Mutations in a minibinder against a Cetobacterium cofactor biosynthesis domain

This site asks a binder to cover nonpolar side chains while also accommodating the charged residues and backbone polar groups around them. The target is a dinitrogenase iron-molybdenum cofactor biosynthesis domain-containing protein from Cetobacterium, and the binder is a helical protein of 85 residues.

Target sequence: MKIAIVADNNKVSQHFGKAPGFFVYDGTNKTYYESIGHGAIPKQLKELGIDFVACGGIGEGAMNNLKEMNIKAFTGLEGFCDDIANGFFKQILVTGNSGCNSHDHSHHSHHSCNCKCGK

Starting binder: QSLAEQLEELERSIEEFENEMYEFLRRLGLDEELRRMSKLLKNVFNILGQIEEDDSPKEIIAILNMARFMLERARREFEEEKRRQ

Predicted complex (target, then binder):
Amino acid sequence: MKIAIVADNNKVSQHFGKAPGFFVYDGTNKTYYESIGHGAIPKQLKELGIDFVACGGIGEGAMNNLKEMNIKAFTGLEGFCDDIANGFFKQILVTGNSGCNSHDHSHHSHHSCNCKCGK
Amino acid sequence: QSLAEQLEELERSIEEFENEMYEFLRRLGLDEELRRMSKLLKNVFNILGQIEEDDSPKEIIAILNMARFMLERARREFEEEKRRQ
Repeated sequence: MKIAIVADNNKVSQHFGKAPGFFVYDGTNKTYYESIGHGAIPKQLKELGIDFVACGGIGEGAMNNLKEMNIKAFTGLEGFCDDIANGFFKQILVTGNSGCNSHDHSHHSHHSCNCKCGK
Repeated sequence: QSLAEQLEELERSIEEFENEMYEFLRRLGLDEELRRMSKLLKNVFNILGQIEEDDSPKEIIAILNMARFMLERARREFEEEKRRQ
């Protein structure tokens, strides 16, 4: 499950259609994508298979495009993109806490559903 | 607690906050702040309105989390405004 946050630097953009780019969060990783042009972000999100987007302000046209693409939009947000993403993933990643070692090649644990790395 | 119960509890919390905020700001004639806070709460209700029957449990939890995140911010801003009065 992924959320995109339309960004102006590290803060959520107040102008969806003019934003320079967006961050994609999957709960563990953060990736930045540049906008490929004014009004292009909804199509970029659809091609990335992203179902959730967050922004501060958005025009009616962009909102309609997101709805047609089955992308749910959270609007009226302010502040740092990282804080918004942490809110979105709260309690969803309890079993996948960032403290788990991603290099564990062991099959000893089905704690893949929880935050603890098997010891 | 089921997701349906979590949604009902959150909706009650939003309504209780809305009533408290409306009474305080309206009584003091703080019309600009009332409009701003009302818009914030409208955004919270719009987030909850995006929940669909075919959404997975994880998707529903994420939508609830975003609504809670925004409600917590709205409450902090209201408490700051109360201190200014």

All structures and binding outcomes here are computational estimates, and none has been measured. Each variant is built on and compared with the incumbent, the best design up to that point. Target residues are labelled as such, and all others belong to the binder. Initially, helix 3 lies across target F74, L77 and F88, while helix 2 and the following loop meet target K72.

1. A4P/E52P/K58E greatly reduces predicted binding. Beforehand, loop residue E52 forms a salt bridge with target K72, K58 in helix 3 rests against target I92, and A4 in helix 1 has no stable contact. The variant cannot be placed reliably, so its contacts are unknown. The prolines may strain the backbone, and P52 cannot pair with a lysine. The starting design remains the incumbent.

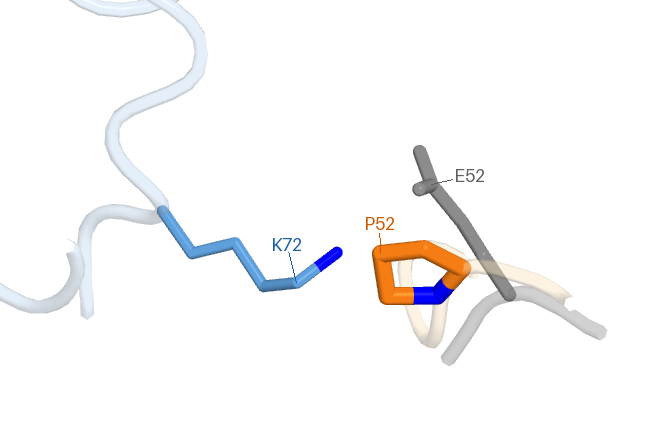
E52P near target K72, with the variant laid onto the earlier pose; in close-ups the old side chain is gray, the new one orange and target residues blue. In every panel, a dashed line is a polar contact in that particular model; the discussion ignores those that don't recur across predictions.

2. For N43A/F69Y/R73K, predicted binding improves. In helix 2, N43 only grazes target T75 and G76, whereas the smaller A43 settles against that glycine. In helix 3, Y69 keeps the phenylalanine's contacts with target L77, D83 and I84 and adds a hydrogen bond to the target E78 backbone. K73 forms a salt bridge with target E78, which R73 merely touched, and R36 gains one too. Better pairing around this acidic loop plausibly explains the gain, although no mutation is isolated. This variant becomes the incumbent.

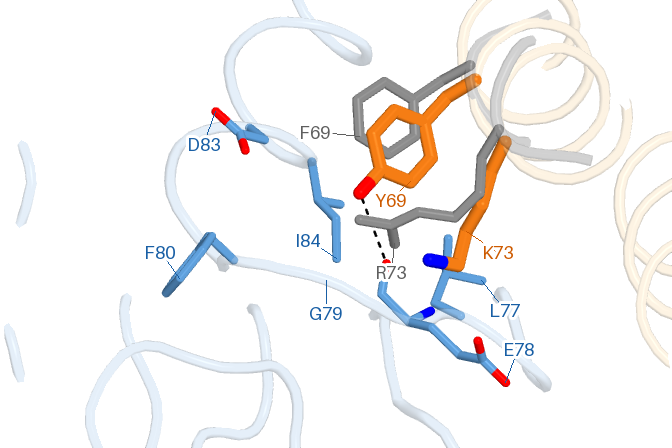
F69Y/R73K near target L77, E78, D83 and I84, with the old binder laid onto the new pose.

3. With Q50A/K58E/E59V, binding drops steeply, per the model. At the end of helix 2, A50 retains the backbone hydrogen bond to target K72 but loses the glutamine's packing against target K72 and F74. In helix 3, E58 moves from target I92 to target M1, while V59 keeps target F52 and adds target K72. I61 also loses target I92, and Y69 loses target L77. Thinner nonpolar coverage may be responsible, and the mutations are dropped.

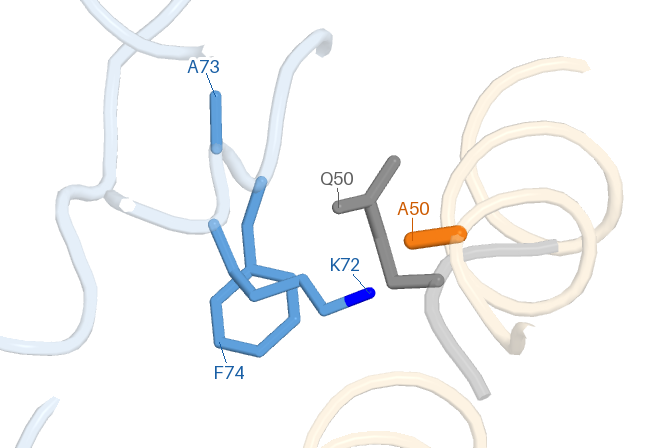
Q50A beside target K72, A73 and F74.

4. Engineered into the incumbent, Q50A/E52A/E77D loosens predicted binding. Position 50 again loses its side-chain packing, and A52 cannot sustain the salt bridge to target K72. D77 in helix 3 withdraws a negative charge from beside target E78, but Y69 loses its hydrogen bond there. The lost contacts apparently outweigh any relief of repulsion, and the incumbent stays.

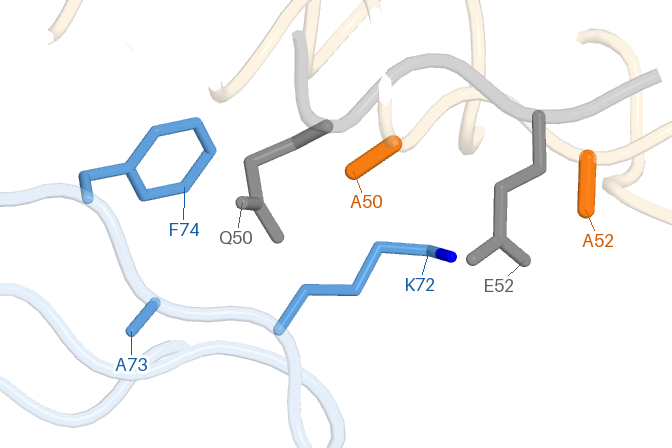
Q50A/E52A near target K72, A73 and F74.

5. The A43S/E52Q/K58I variant probably binds the target worse. The more polar S43 only skims target G76, and neutral Q52 gives up the salt bridge to target K72. I58 touches target I92 as the lysine did. The binder shifts and Y69 loses its hydrogen bond, so the cost may be spread over both ends of the interface. Nothing is carried forward.

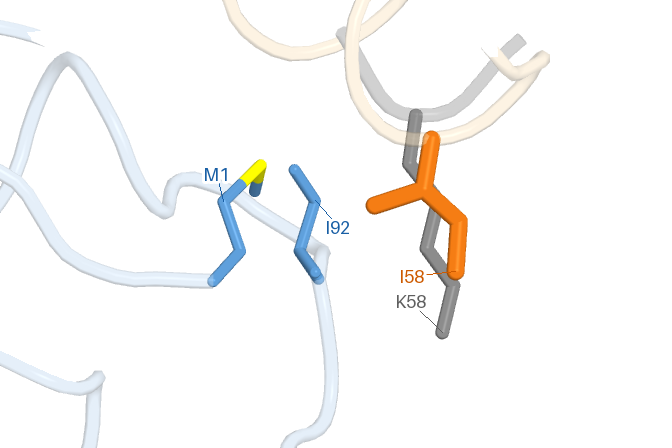
K58I beside target M1 and I92.

6. Judged against the incumbent, the predicted hold of L40A/K58W/Y69L is neither clearly firmer nor looser. A40 in helix 2 gives up a marginal contact with target E78, and W58 still meets target I92. L69 keeps target L77 but loses target D83, I84 and the hydrogen bond, and the R36 salt bridge also goes. New contacts, including M70 with target F74 and E59 with target M1, may compensate. The incumbent is retained.

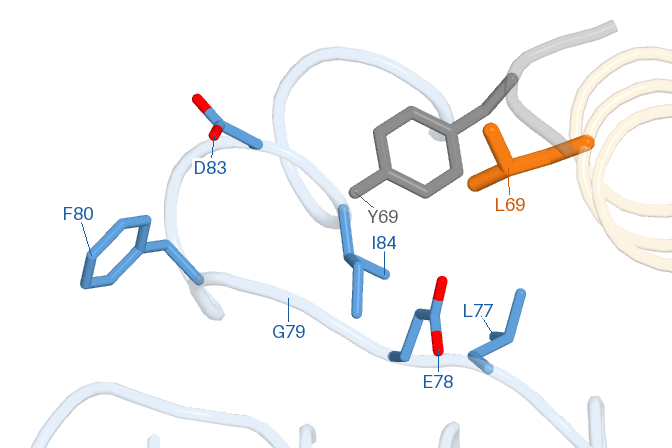
Y69L near target L77, E78, D83 and I84.

7. E59Q/Y69Q/M70N sharply reduces predicted binding. In the incumbent, these helix 3 positions cover target F52 (E59), target L77, D83 and I84 (Y69), and target L77 again (M70). No dependable placement emerges for the variant. Putting polar amides at both 69 and 70 may leave the target leucine poorly covered, but no structure confirms this. The variant is discarded.

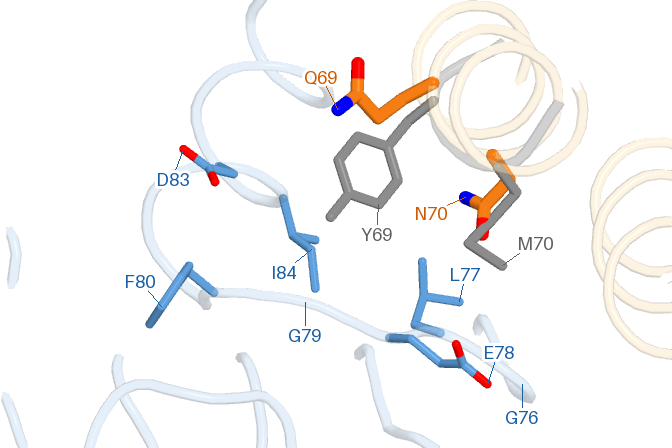
Y69Q/M70N near target L77, E78 and I84, with the variant laid onto the earlier pose.

8. For Q1L/L25A/L41V, predicted binding deteriorates greatly. Neither the N-terminal residue nor positions 25 in helix 1 and 41 in helix 2 contact the target consistently, before or after. Yet the binder moves, I61 leaves target I92, and Y69 loses its hydrogen bond. Direct contacts do not explain this, though shrinking the leucines could disturb packing between the binder's own helices. The incumbent stands.

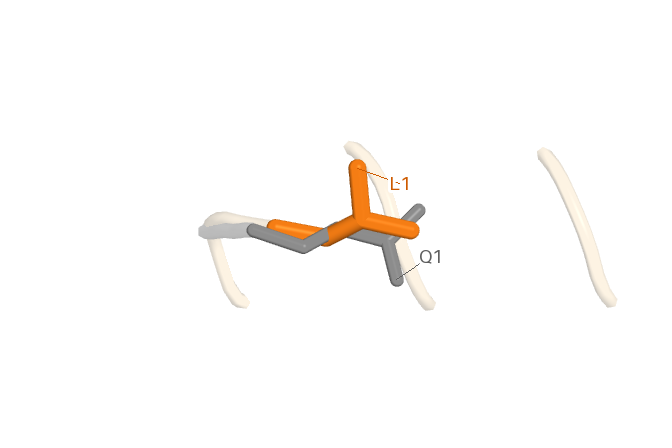
Q1L, with the old binder laid onto the new pose and no target residue close enough to draw.

9. With I63V/N65D/M66Y, all in helix 3, binding falls in the model. V63 preserves contact with target F52 and F74. N65 hydrogen-bonds to the backbone of target G87, F88 and K90, whereas D65 makes no lasting contact, probably because aspartate cannot donate hydrogen bonds to carbonyls. Y66 keeps target F74, G87 and F88 but loses target I84. The binder also shifts, breaking the salt bridge from E52 to target K72. The mutations are dropped.

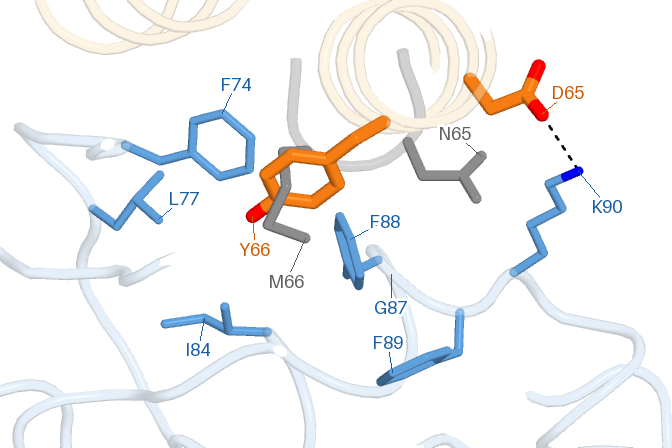
M66Y/N65D near target F74, I84, G87, F88 and K90.

10. Introduced into the incumbent, K58E/M66F/Y69R roughly preserves predicted binding. E58 trades target I92 for target M1, and F66 retains the methionine's contacts with target F74, I84, G87 and F88. R69 abandons the tyrosine's partners and hydrogen-bonds to the backbone of target G87 and F88. In the shifted complex, K39 replaces R36 as a partner for target E78. These exchanges seem to balance, and they suggest that K58E need not be what harms variants 1 and 3. The incumbent stays.

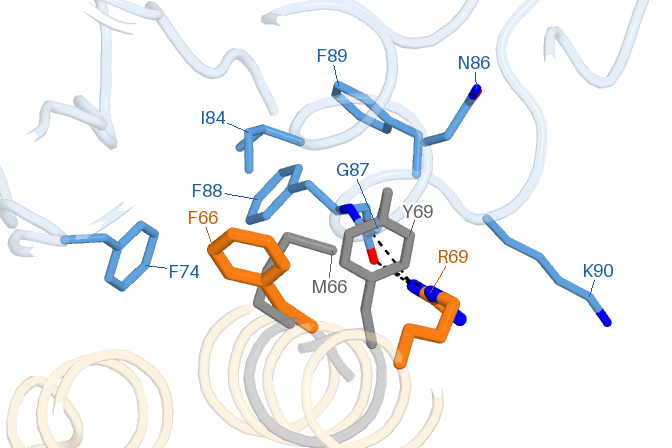
Y69R/M66F near target F74, I84, G87, F88 and K90, with the old binder laid onto the new pose.

11. The I47K/Q50W/I61Y variant probably binds far worse. K47 in helix 2 still touches target F74 and adds a hydrogen bond to the target T75 backbone, but it brings charge to a nonpolar surface. W50 lies along target A73, F74 and T75, without the backbone hydrogen bond to target K72. Y61 in helix 3 leaves target I92. The added bulk may be what displaces the binder, which loses the R36 and E52 salt bridges. The variant is set aside.

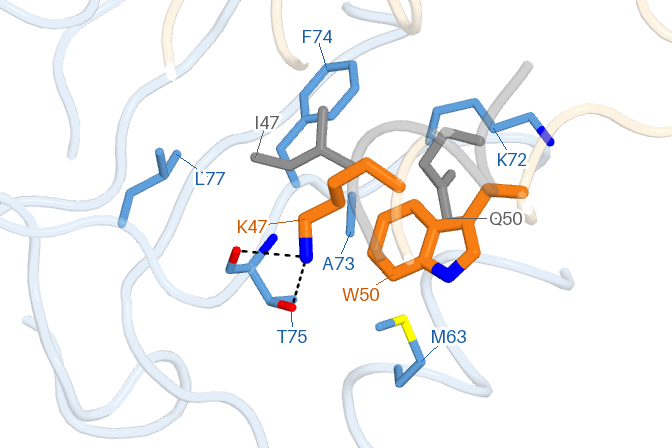
Q50W/I47K near target K72, A73, F74 and T75.

12. Against the incumbent, the predicted hold of I61T/L64M/M66L is firmer. Within helix 3, T61 keeps the contact with target I92, and position 64 remains off the interface. L66 retains target F74 and F88 while exchanging target I84 and G87 for target L77. A compact, branched leucine may fit this hydrophobic cluster well, although the mutations share the credit. The gain comes despite N65 losing its hydrogen bond to the target F88 backbone. This variant becomes the incumbent.

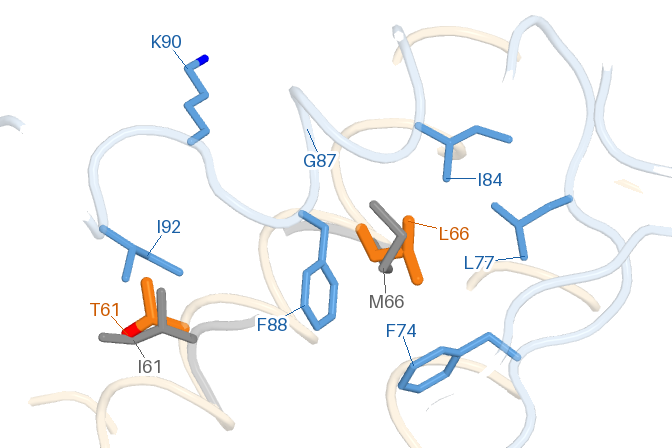
M66L/I61T near target F74, L77, F88 and I92.

13. D54Y/E59V/E72G leaves predicted binding about as it was. Loop residue 54, previously out of contact, now lays a tyrosine against target F52. V59 keeps target F52 but loses target M1, and position 72 in helix 3 stays clear of the target. E52 and D55 lose their salt bridges to target K72, and Q50 its hydrogen bond, while E53 takes over the lysine. That replacement and the new aromatic contact may offset the losses. The incumbent is kept.

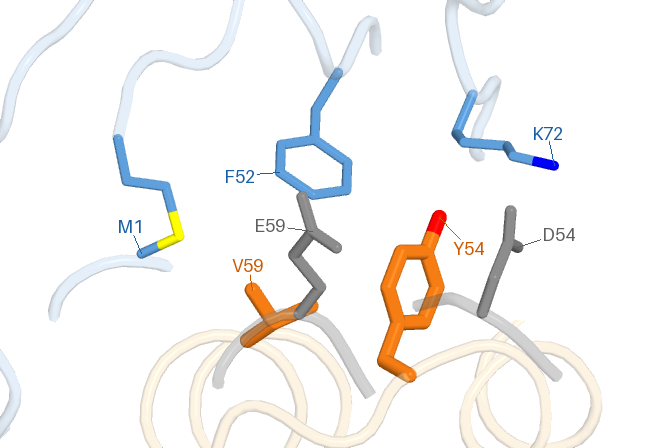
E59V/D54Y near target M1, F52 and K72.

14. For R36N/A43M/I51K, predicted binding deteriorates sharply. N36 in helix 2 loses the salt bridge to target E78, and M43 reaches target L77 instead of target G76. Loop position 51 has no regular contact in either form. The binder shifts, separating I47 from target F74 and E52 from target K72. Methionine may be too long for the spot that alanine occupies. None of these mutations is kept.

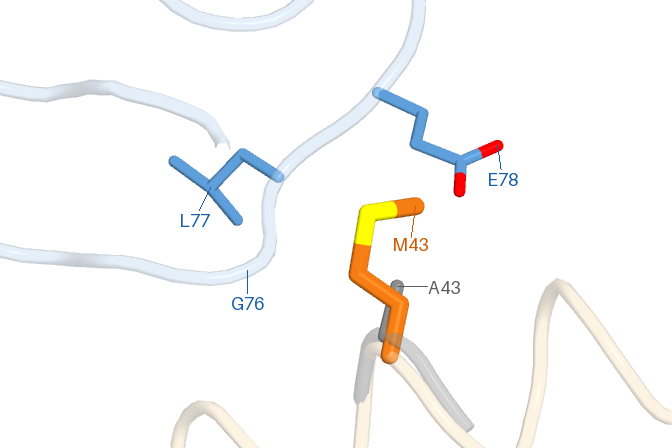
A43M near target G76, L77 and E78, with the old binder laid onto the new pose.

15. With I47L/D55N/L66M, binding drops greatly, per the model. L47 and M66 both keep target F74 but lose target L77, with M66 returning to target I84. Neutral N55 in the loop gives up its salt bridge to target K72. The binder moves, and R36, A43 and Q50 also lose interactions. These chemically conservative changes suggest that side-chain shape around target L77 matters, although the lost charge may contribute. The incumbent stands.

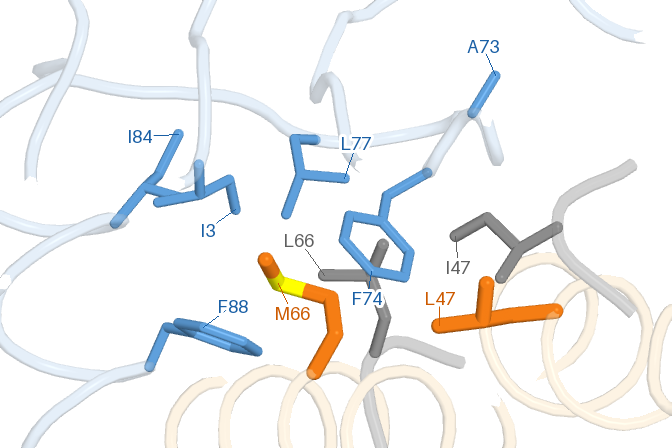
L66M/I47L near target F74, L77, I84 and F88.

16. Built into the incumbent, A62S/L66I/Y69S greatly loosens predicted binding. These helix 3 positions originally cover target M1 and F88 (A62), target F74, L77 and F88 (L66), and target L77, D83 and I84 (Y69). The variant has no trustworthy modelled position, so only inference is possible. The serines add polarity or remove bulk at the nonpolar face, and isoleucine branches closer to the backbone than leucine does. The variant is discarded.

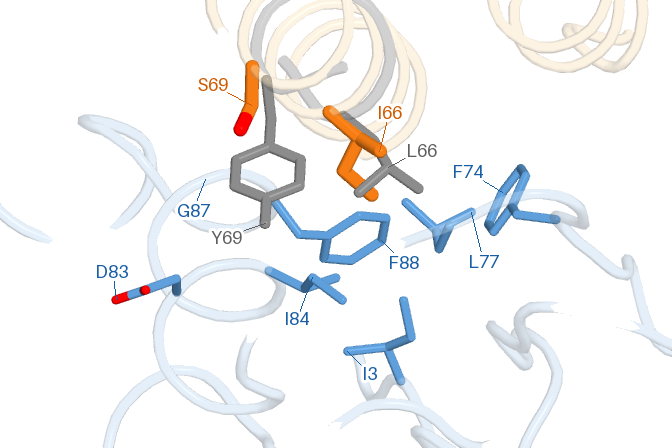
Y69S/L66I near target F74, L77, I84 and F88, with the variant laid onto the earlier pose.

17. The R36E/K39E/E59K variant probably binds much worse. In helix 2, R36 pairs with target E78 and K39 lies at its margin, but neither replacement glutamate engages it. K59 keeps target F52 and loses target M1. I47 also leaves target L77, and T61 leaves target I92. Repulsion from target E78 is a plausible cause, though the third charge reversal is not tested separately. The incumbent stays.

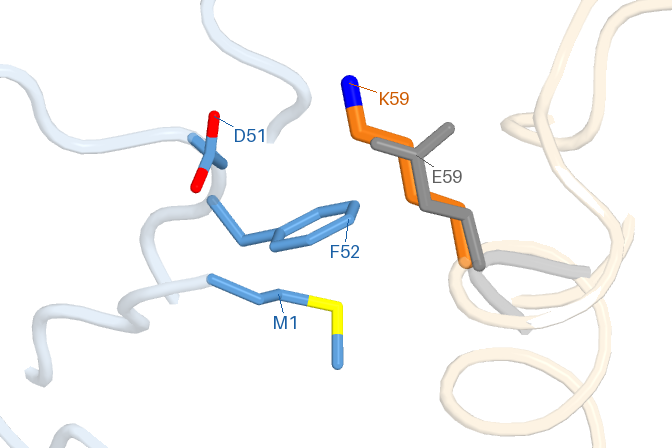
E59K near target M1, D51 and F52, with the old binder laid onto the new pose.

18. Compared with the incumbent, K58V/T61I/M70N has about the same predicted hold. V58 touches target M1 as well as target I92, and I61 meets target I92 as threonine did. N70 only brushes target L77, which methionine covered. Either these changes offset each other or the positions are permissive, and M70N alone seems unlikely to explain variant 7. The incumbent is retained.

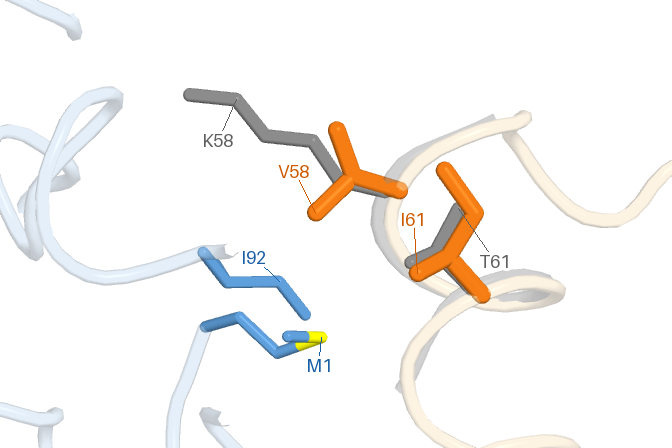
K58V/T61I beside target M1 and I92.

19. R36S/I51T/E52L greatly reduces predicted binding. S36 loses the salt bridge to target E78, L52 loses the one to target K72, and position 51 remains out of contact. I47 and Y69 also leave target L77, and N65 leaves target F88. Removing charge pairs at both edges may loosen the packing between them. The mutations are not adopted.

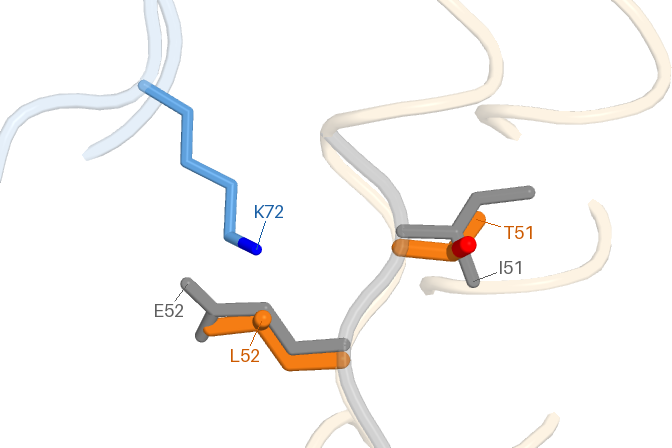
E52L/I51T near target K72.

The best design overall is variant 12, which carries N43A/I61T/L64M/M66L/F69Y/R73K. Its interface is modelled with confidence, and it is predicted to bind far better than the starting design.

Final binder: QSLAEQLEELERSIEEFENEMYEFLRRLGLDEELRRMSKLLKAVFNILGQIEEDDSPKEITAIMNLARYMLEKARREFEEEKRRQ

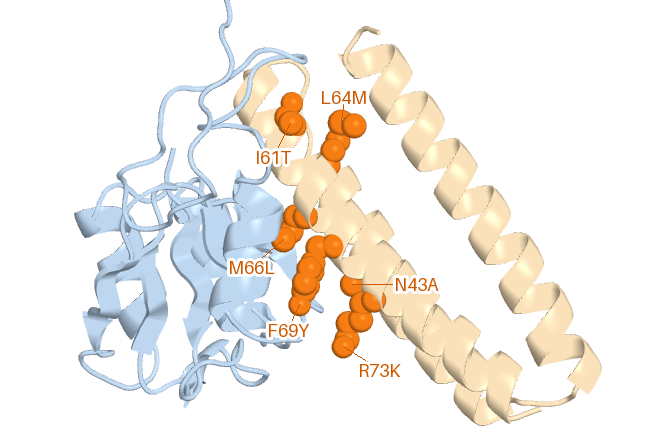
The whole final complex, with the target pale blue, the binder pale orange and side chains that differ from the start as orange spheres.

Because every variant combines mutations, preferences at single positions remain inferences. The predictions favor close nonpolar coverage of target F74, L77 and F88, supplied by I47, A62, I63 and L66, with a small A43 against target G76. Y69 combines packing with a backbone hydrogen bond, although leucine and arginine each appear there in a variant that holds level. Q50 and N65 offer side-chain packing together with hydrogen bonds to the target backbone.

Around this centre, the predictions favor complementary charge: basic R36 and K73 toward target E78, and acidic E52 and D55 toward target K72. Neighbouring residues can apparently take over these pairings, and positions 58, 59 and 70 tolerate some variation. The changes to avoid are those that accompany predicted losses: removing a salt bridge without compensation, placing acids near target E78, introducing prolines, putting small polar residues at 62 and 69, enlarging 43, replacing I47 or Q50, and shrinking L25 and L41 away from the interface.